# A minibinder for a phosphoribosylglycinamide formyltransferase

The target is a protein annotated as phosphoribosylglycinamide formyltransferase, from an unclassified member of the Elusimicrobiota; the sequence may cover just one domain. The site is a surface of strands and flanking loops, mixing aromatic, aliphatic and charged side chains.

Target sequence: MAAMSGEDKTLKRVREICLKIPDMTETSSWGHANWRVGKKLFAAFDEFKGRKTLSFFTGVAGQDDLLADRRFALSPYTDHHGWLCLQLDRDTDWTEVRALIVRSHALVTAAAAPKGGATA

Starting binder, 92 residues: LSEEFRRHLERLSLEEIAEVREELQRIYQAWREEGIEAARRAFEEALARHGGEQGRVLGLAFIMMFAGPYPTLMYLLIMQEIDEVEDEKRAQ

Structure prediction before any mutation:
Amino acid sequence: MAAMSGEDKTLKRVREICLKIPDMTETSSWGHANWRVGKKLFAAFDEFKGRKTLSFFTGVAGQDDLLADRRFALSPYTDHHGWLCLQLDRDTDWTEVRALIVRSHALVTAAAAPKGGATA
Amino acid sequence: LSEEFRRHLERLSLEEIAEVREELQRIYQAWREEGIEAARRAFEEALARHGGEQGRVLGLAFIMMFAGPYPTLMYLLIMQEIDEVEDEKRAQ
């Protein structure tokens, strides 16, 4: 029997937060979901081997304060792009999660303007 | 790294990008449905079909997805970068 007979309650709570964010679009499949403003990701949820993870953008300059907190983790390739992951469980502070998602959306929205890079 | 990935991705034609996208979707789906051994098999099949710059892009993407504990995040970021490069090329 598949373990996913109904919607995951942790995913539902993340989705409820993201639904309140303007101009959001959601893509969902196979136990994960992600949320974008335009084409830019600002949050992702995944469950793998029972571990539930929220991924969100902080910017490279913004991650140092969160990295002092052991609840947050880097991926080898995501720390170079300003992304962090937080494991979600029964003790999750949902006010904190909302703030992380809202800030990620704000940062991604600001970065979606044409960048000042040297690309000709 | 993402910058290296992007540099190689930008060298591909639109047709080559579409092929790489399809292969990465197959690799990721194989992982979700059957696990890492299926993903490795799908990756090896993709490399048998695509050499040169496509093969380099596929190899970098595979490492980015599976070297750490967050393949779904990495897949989503890789696909976002592919879409961005495709859009930039179409706008030219």

All structures and binding effects here come from computation, and only experiments could confirm them.

The binder lays helix 5 across the target's strands, with helix 2, helix 4 and the loop before helix 5 alongside. Each round mutates the baseline, the best binder so far, and is compared with it.

## Helix 5 and the binder's edges

With L76F, in helix 5, is binding tightened or loosened? Loosened, by the look of the prediction. The leucine rests against the target's N34 and L41. Phenylalanine keeps N34 but trades L41 for H32 and A44, so the ring may fit this spot less well. The leucine stays.

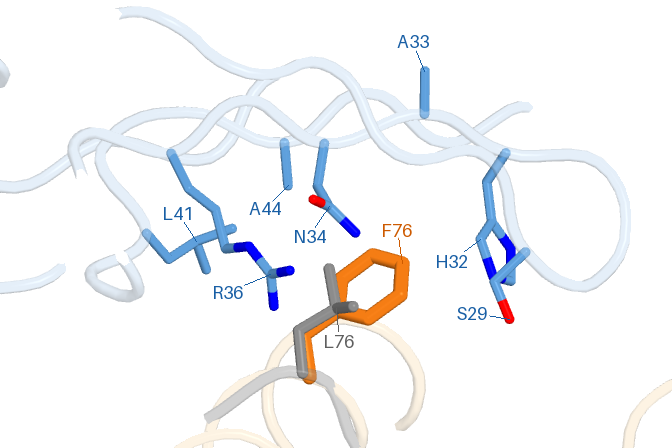
L76F near the target's H32, N34, L41 and A44, with the old side chain gray, the new one orange and target residues blue. Throughout, dashed lines are the polar contacts of just the one model drawn; the text follows the consensus of the predictions, so the two can differ.

How do E33D, L73P and L77A change binding? They erode predicted binding severely, and the binder cannot be placed reliably. Its E33, in helix 2, has no lasting contact to lose, but both helix 5 leucines lean on the target's W83, with L73 also reaching S55. Proline disrupts helices and alanine offers little surface, so either could be responsible.

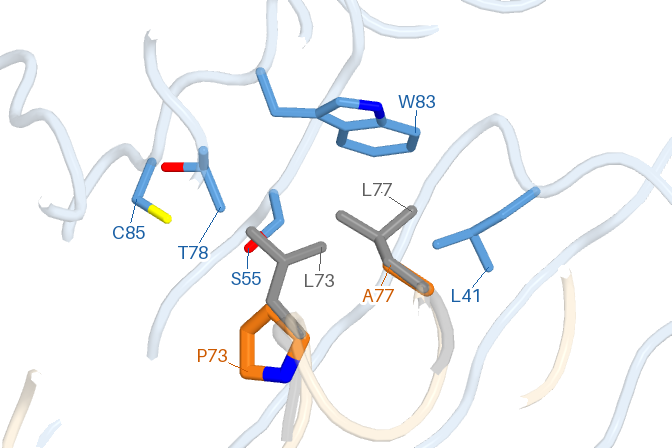
L73P and L77A, overlaid on the baseline's pose, beside the target's L41, S55 and W83.

Does L1F compromise binding? No, predicted binding is intact. Leucine at the binder's N terminus only grazes the target's Y77 and H80, and phenylalanine finds no steady partner. Little is lost or gained, and the baseline stands.

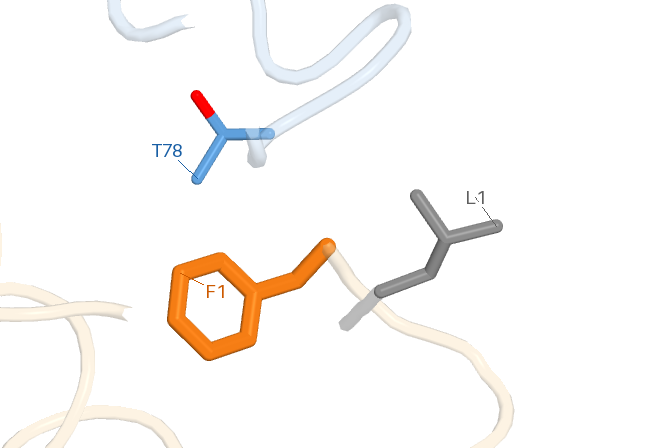
L1F near the target's T78, with the old binder overlaid on the new pose.

With W31M, M74I and E84Y, does the grip tighten or loosen? Seemingly neither, in the model. Methionine in helix 2 meets the target's F48 as tryptophan does. In helix 5, isoleucine gives up close packing with the target's Y77 and T78, and tyrosine forfeits the salt bridge to its K40. New contacts may compensate: the binder's L1 forms a backbone hydrogen bond with the target's Y77, and the binder's P71 reaches F48. None of the mutations is kept.

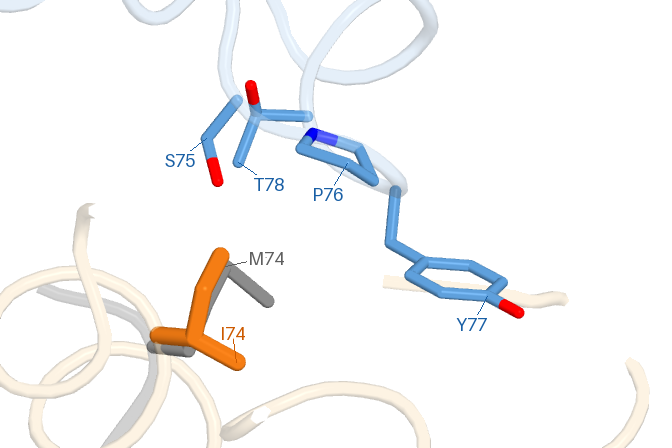
M74I beside the target's S75, P76, Y77 and T78.

What does S2K, in helix 1, do to binding? It leaves predicted binding about as is. Serine just brushes the target's H81, and lysine settles against nothing, so its charge appears to go unused. Serine remains.

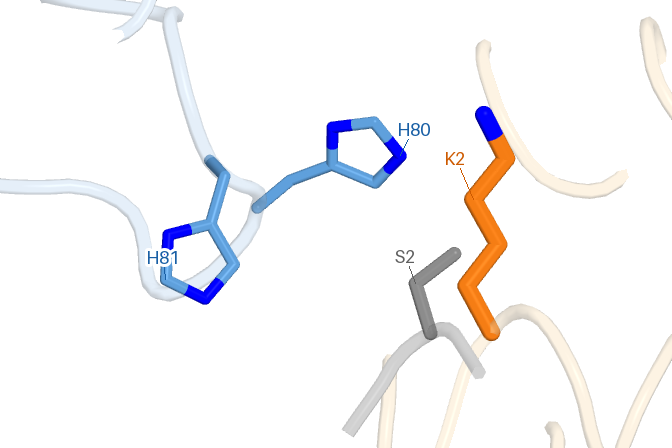
S2K near the target's H80 and H81.

## The central strands

Does L77I compromise binding? Yes, predicted binding is badly compromised. Leucine sits against the target's W83, whereas isoleucine meets its H80 instead, and the binder's I63 loses the target's Y77. The two side chains are isomers, which suggests that shape matters here as well as hydrophobicity.

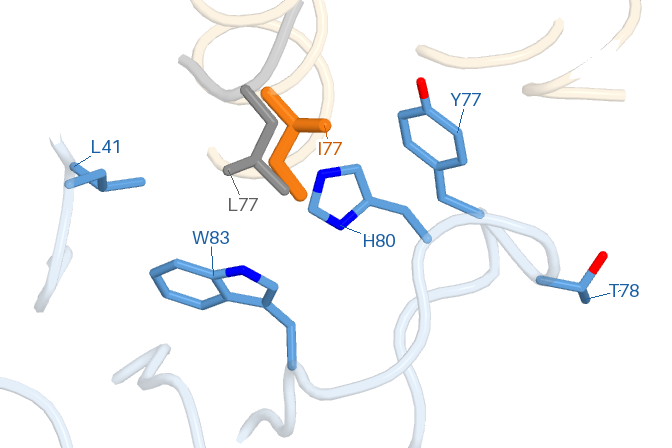
L77I among the target's L41, Y77, H80 and W83.

With R32V, A67S and Q80I, is binding tightened or loosened? Greatly loosened, going by the computation. Valine in helix 2 touches the target's H32 but cannot reproduce arginine's salt bridge to D46 or hydrogen bond to the W30 backbone. Serine, in the loop, slips from close contact with the target's Y77. Isoleucine in helix 5 loses glutamine's hold on the target's K40 and L41 backbone. The binder shifts, bringing its I36 and F66 onto the target's F48 while its T72 leaves H32 and D46. No single mutation can be blamed.

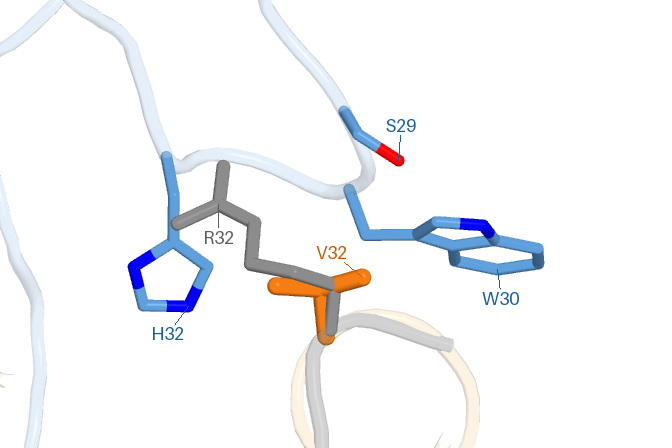
R32V by the target's S29, W30 and H32, with the old binder overlaid on the new pose.

How does L77H change binding? It erodes predicted binding sharply. Histidine still contacts the target's W83, though the binder's I63 again loses the target's Y77. Merely reaching the tryptophan is evidently not enough; a flat, polar ring probably cannot fill the space as leucine does.

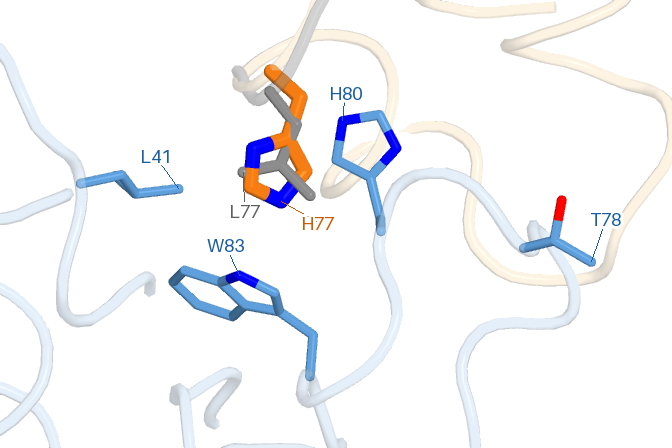
L77H beside the target's L41, H80 and W83.

Do Y70F, L76Q and L77F compromise binding? Yes, heavily in the prediction, which yields no dependable placement. The binder's loop residue Y70 ordinarily covers the target's T53, A73, S75 and C85. Here it loses its hydroxyl, while one helix 5 leucine turns polar and the other grows bulky. Earlier rounds make the leucines likely suspects, without settling the matter.

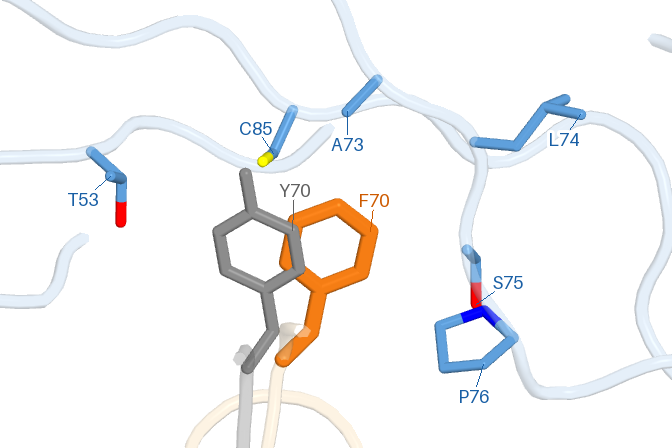
Y70F against the target's T53, A73, S75 and C85.

With L73I, L76Q and Q80V, is the complex tighter or looser? Looser, the model suggests. Isoleucine preserves the contacts with the target's S55 and W83, but glutamine only skims N34 and L41. Valine touches the target's L41 yet has no side-chain donor for its backbone. The binder's R32 also loses its hydrogen bond to the target's W30. The cost may be spread over several changes, and the starting design remains the baseline.

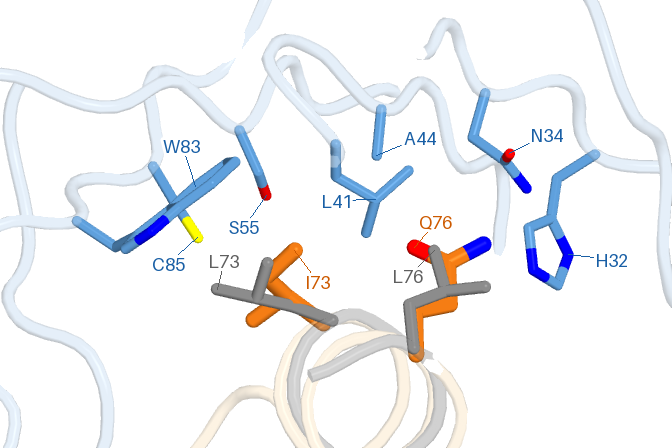
L73I and L76Q over the target's N34, L41, S55 and W83.

## Helix 2 and the charged contacts

What do R32T, E84V and D87K do to binding? They erode it, as computed. These mutations remove the salt bridges to the target's D46, K40 and K39, respectively, and D87K puts a positive charge where a negative one suits the neighboring lysines. Threonine rests on the target's H32, and the binder shifts much as it does in the round containing R32V.

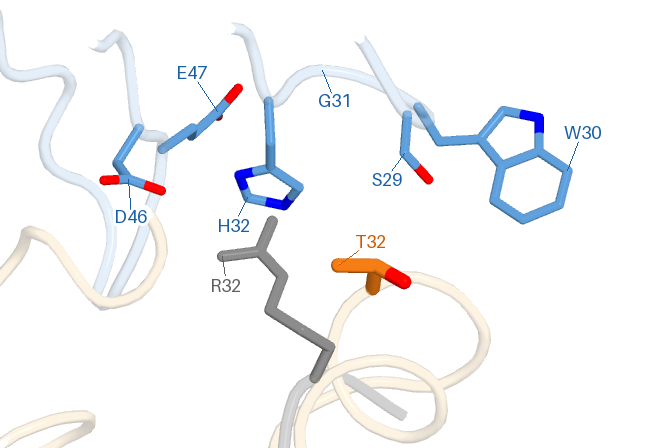
R32T near the target's W30, H32 and D46, from the variant that also carries E84V and D87K.

Does R32T alone compromise binding? Yes, predicted binding is compromised. Threonine makes only glancing contact with the target's W30 and H32, and both the backbone hydrogen bond and the D46 salt bridge disappear. With the mutation isolated, we can infer that arginine's reach and charge are useful here.

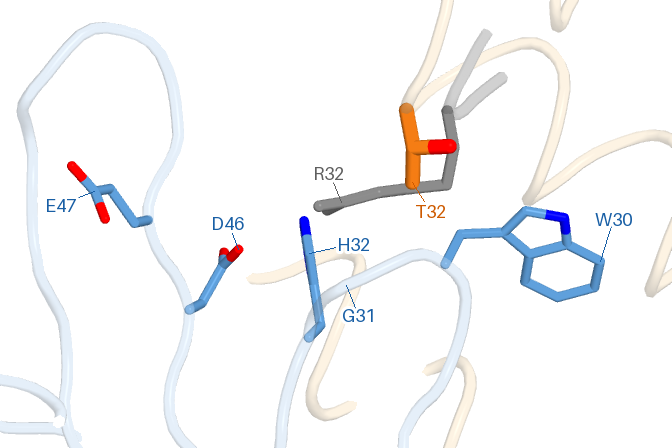
R32T as a single mutation, beside the target's W30, G31, H32 and D46.

With R32Y, L73M and L76V, is binding tightened or loosened? Much loosened, by the look of the model, which cannot settle on a bound arrangement. Tyrosine lacks the charge to pair with the target's D46, while methionine and valine reshape the surface facing its W83 and L41. Their separate effects are unknown, and the baseline holds.

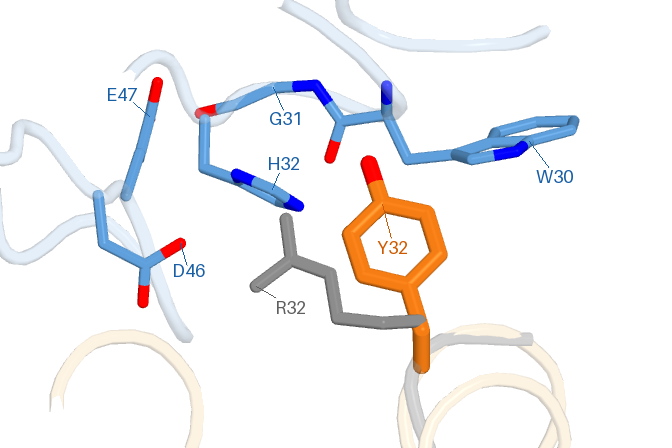
R32Y, overlaid on the baseline's pose, near the target's W30, H32 and D46.

## The N terminus, the loop and their neighbors

How does L1S change binding? It boosts predicted binding, and this variant becomes the baseline. Leucine grazes the target's Y77 and H80, serine grazes only Y77, and the binder's P69 newly meets the target's P76. These contacts hardly explain the gain. Perhaps a small polar residue suits the chain's end better than either leucine or phenylalanine.

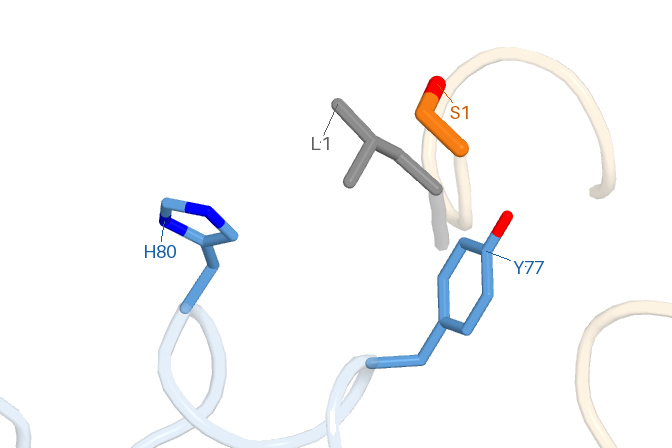
L1S near the target's Y77 and H80.

Do S2Q, W31L and L76S compromise binding? Yes, predicted binding collapses, with no trustworthy docking. In the new baseline, the binder's S2 hydrogen-bonds to the target's H81, while its W31 and L76 still meet F48 and L41. All of these are altered at once. Putting a small polar serine against L41 is a plausible cause, though it is not tested alone.

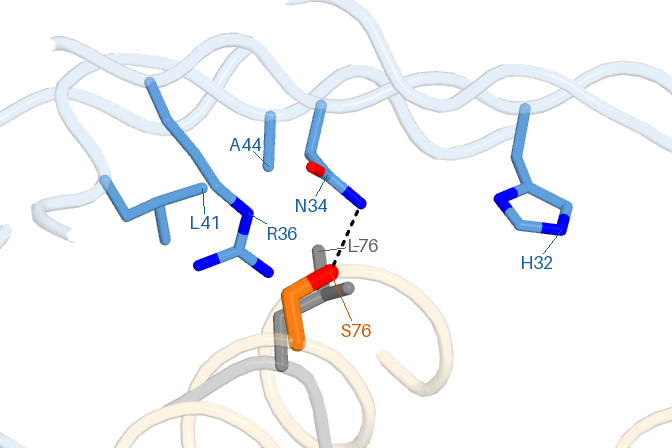
L76S beside the target's H32, N34, L41 and A44.

With Y70D, is the hold tightened or loosened? Loosened, according to the prediction. In this baseline the tyrosine ring spreads over the target's A73, L74, S75 and C85, whereas aspartate just reaches S55 and C85. A short, charged side chain seems a poor cover for this uncharged patch, so tyrosine stays.

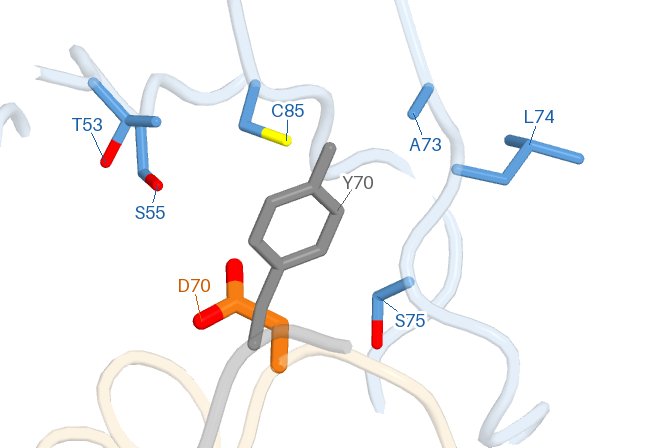
Y70D over the target's S55, A73, L74, S75 and C85.

How do E33R, L76A and L77A change binding? They erode predicted binding drastically, leaving the binder's position unresolved. Its E33 only brushes the target's W30, while the alanines strip away much of the nonpolar surface facing L41 and W83. Lost packing is the likelier explanation, although the charge reversal cannot be excluded.

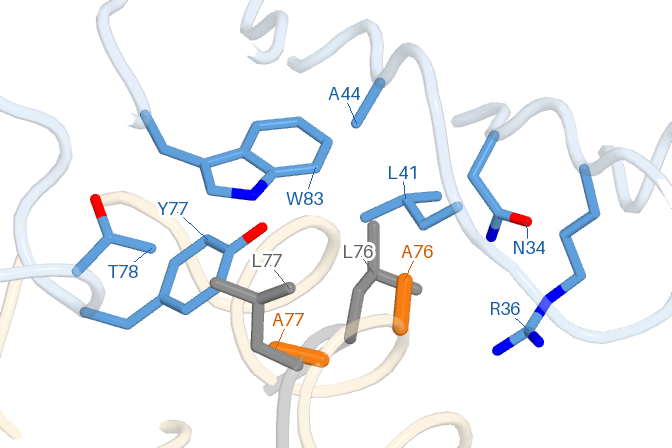
L76A and L77A facing the target's N34, L41 and W83.

Does W31Y compromise binding? No, binding is expected to stay about the same. Tyrosine takes over tryptophan's contact with the target's F48, and the binder's Y28 gains packing against the target's H32. Either aromatic ring appears to serve, and the baseline keeps tryptophan.

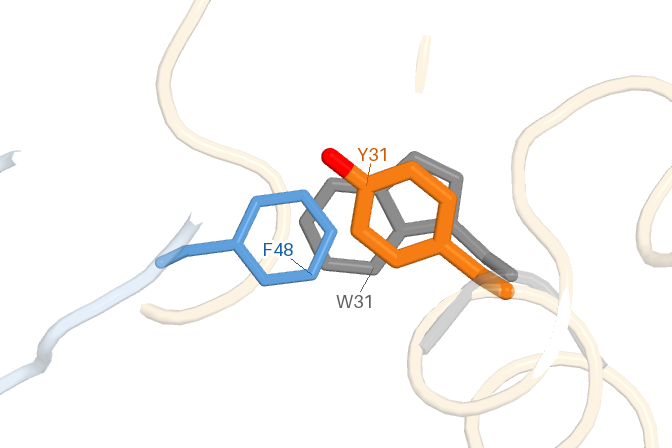
W31Y next to the target's F48.

With Q29R, P69E and M74V, is binding tightened or loosened? Tightened, by the look of the prediction, and all three are carried forward. Arginine in helix 2 lies against the target's W30 as glutamine does. Glutamate in the loop exchanges proline's contact with the target's P76 for a salt bridge to R51. Valine in helix 5 keeps the target's Y77 but releases T78. The binder's S2 also gains a hydrogen bond to the target's D79 backbone, and its Y70 reaches T53. The salt bridge is an attractive explanation, but no variant isolates it.

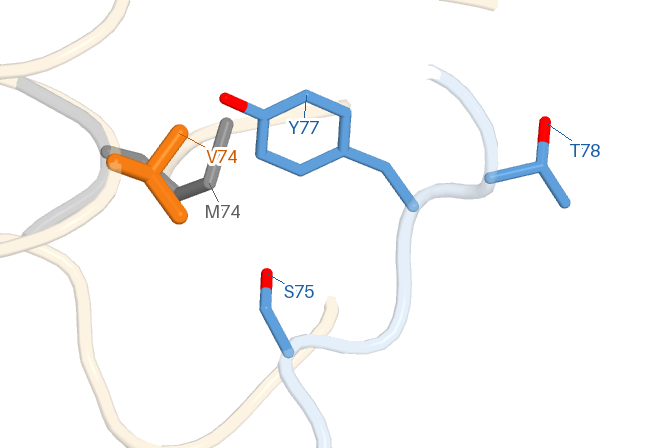
M74V beside the target's S75, Y77 and T78.

## The whole interface

The best design overall carries L1S, Q29R, P69E and M74V. Its modelled interface is confident, and its predicted binding is far better than that of the starting design.

Final binder: SSEEFRRHLERLSLEEIAEVREELQRIYRAWREEGIEAARRAFEEALARHGGEQGRVLGLAFIMMFAGEYPTLVYLLIMQEIDEVEDEKRAQ

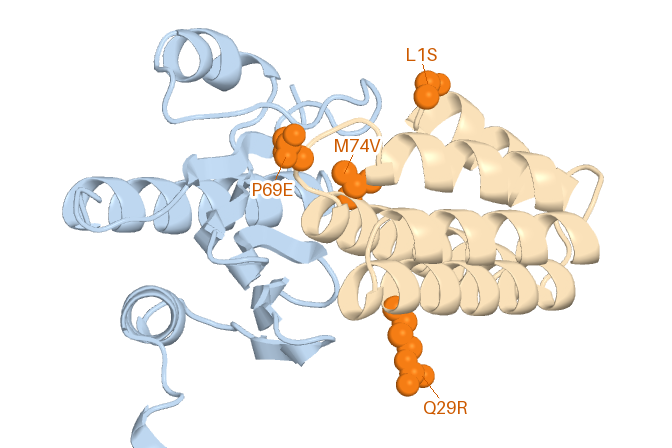
The final complex, with the target pale blue, the binder pale orange and the side chains that differ from the start as orange spheres.

So what does this target want from a binder? The predictions favor a nonpolar core on helix 5, with leucines at binder positions 76 and 77 against the target's L41 and W83. Every variant that changes either one fares worse, and position 77 is especially sensitive. The binder's L73 completes this face, though it is never changed alone.

Around that core, the predictions favor arginine at binder position 32 for the target's D46 and W30 backbone, and a broad ring at 70 over the target's A73 and C85. Position 31 accepts tryptophan or tyrosine against the target's F48, and a small polar serine suits position 1. The best design also pairs its E69, E84 and D87 with the target's R51, K40 and K39, and its Q80 with the L41 backbone. Their individual worth is unproven, and one variant loses E84 with no net predicted cost.

By these predictions, the things to avoid are shrinking, enlarging or rebranching the leucines at 76 and 77, putting polar groups in their place, and swapping the binder's R32 or Y70 for a short side chain that cannot reach its partners.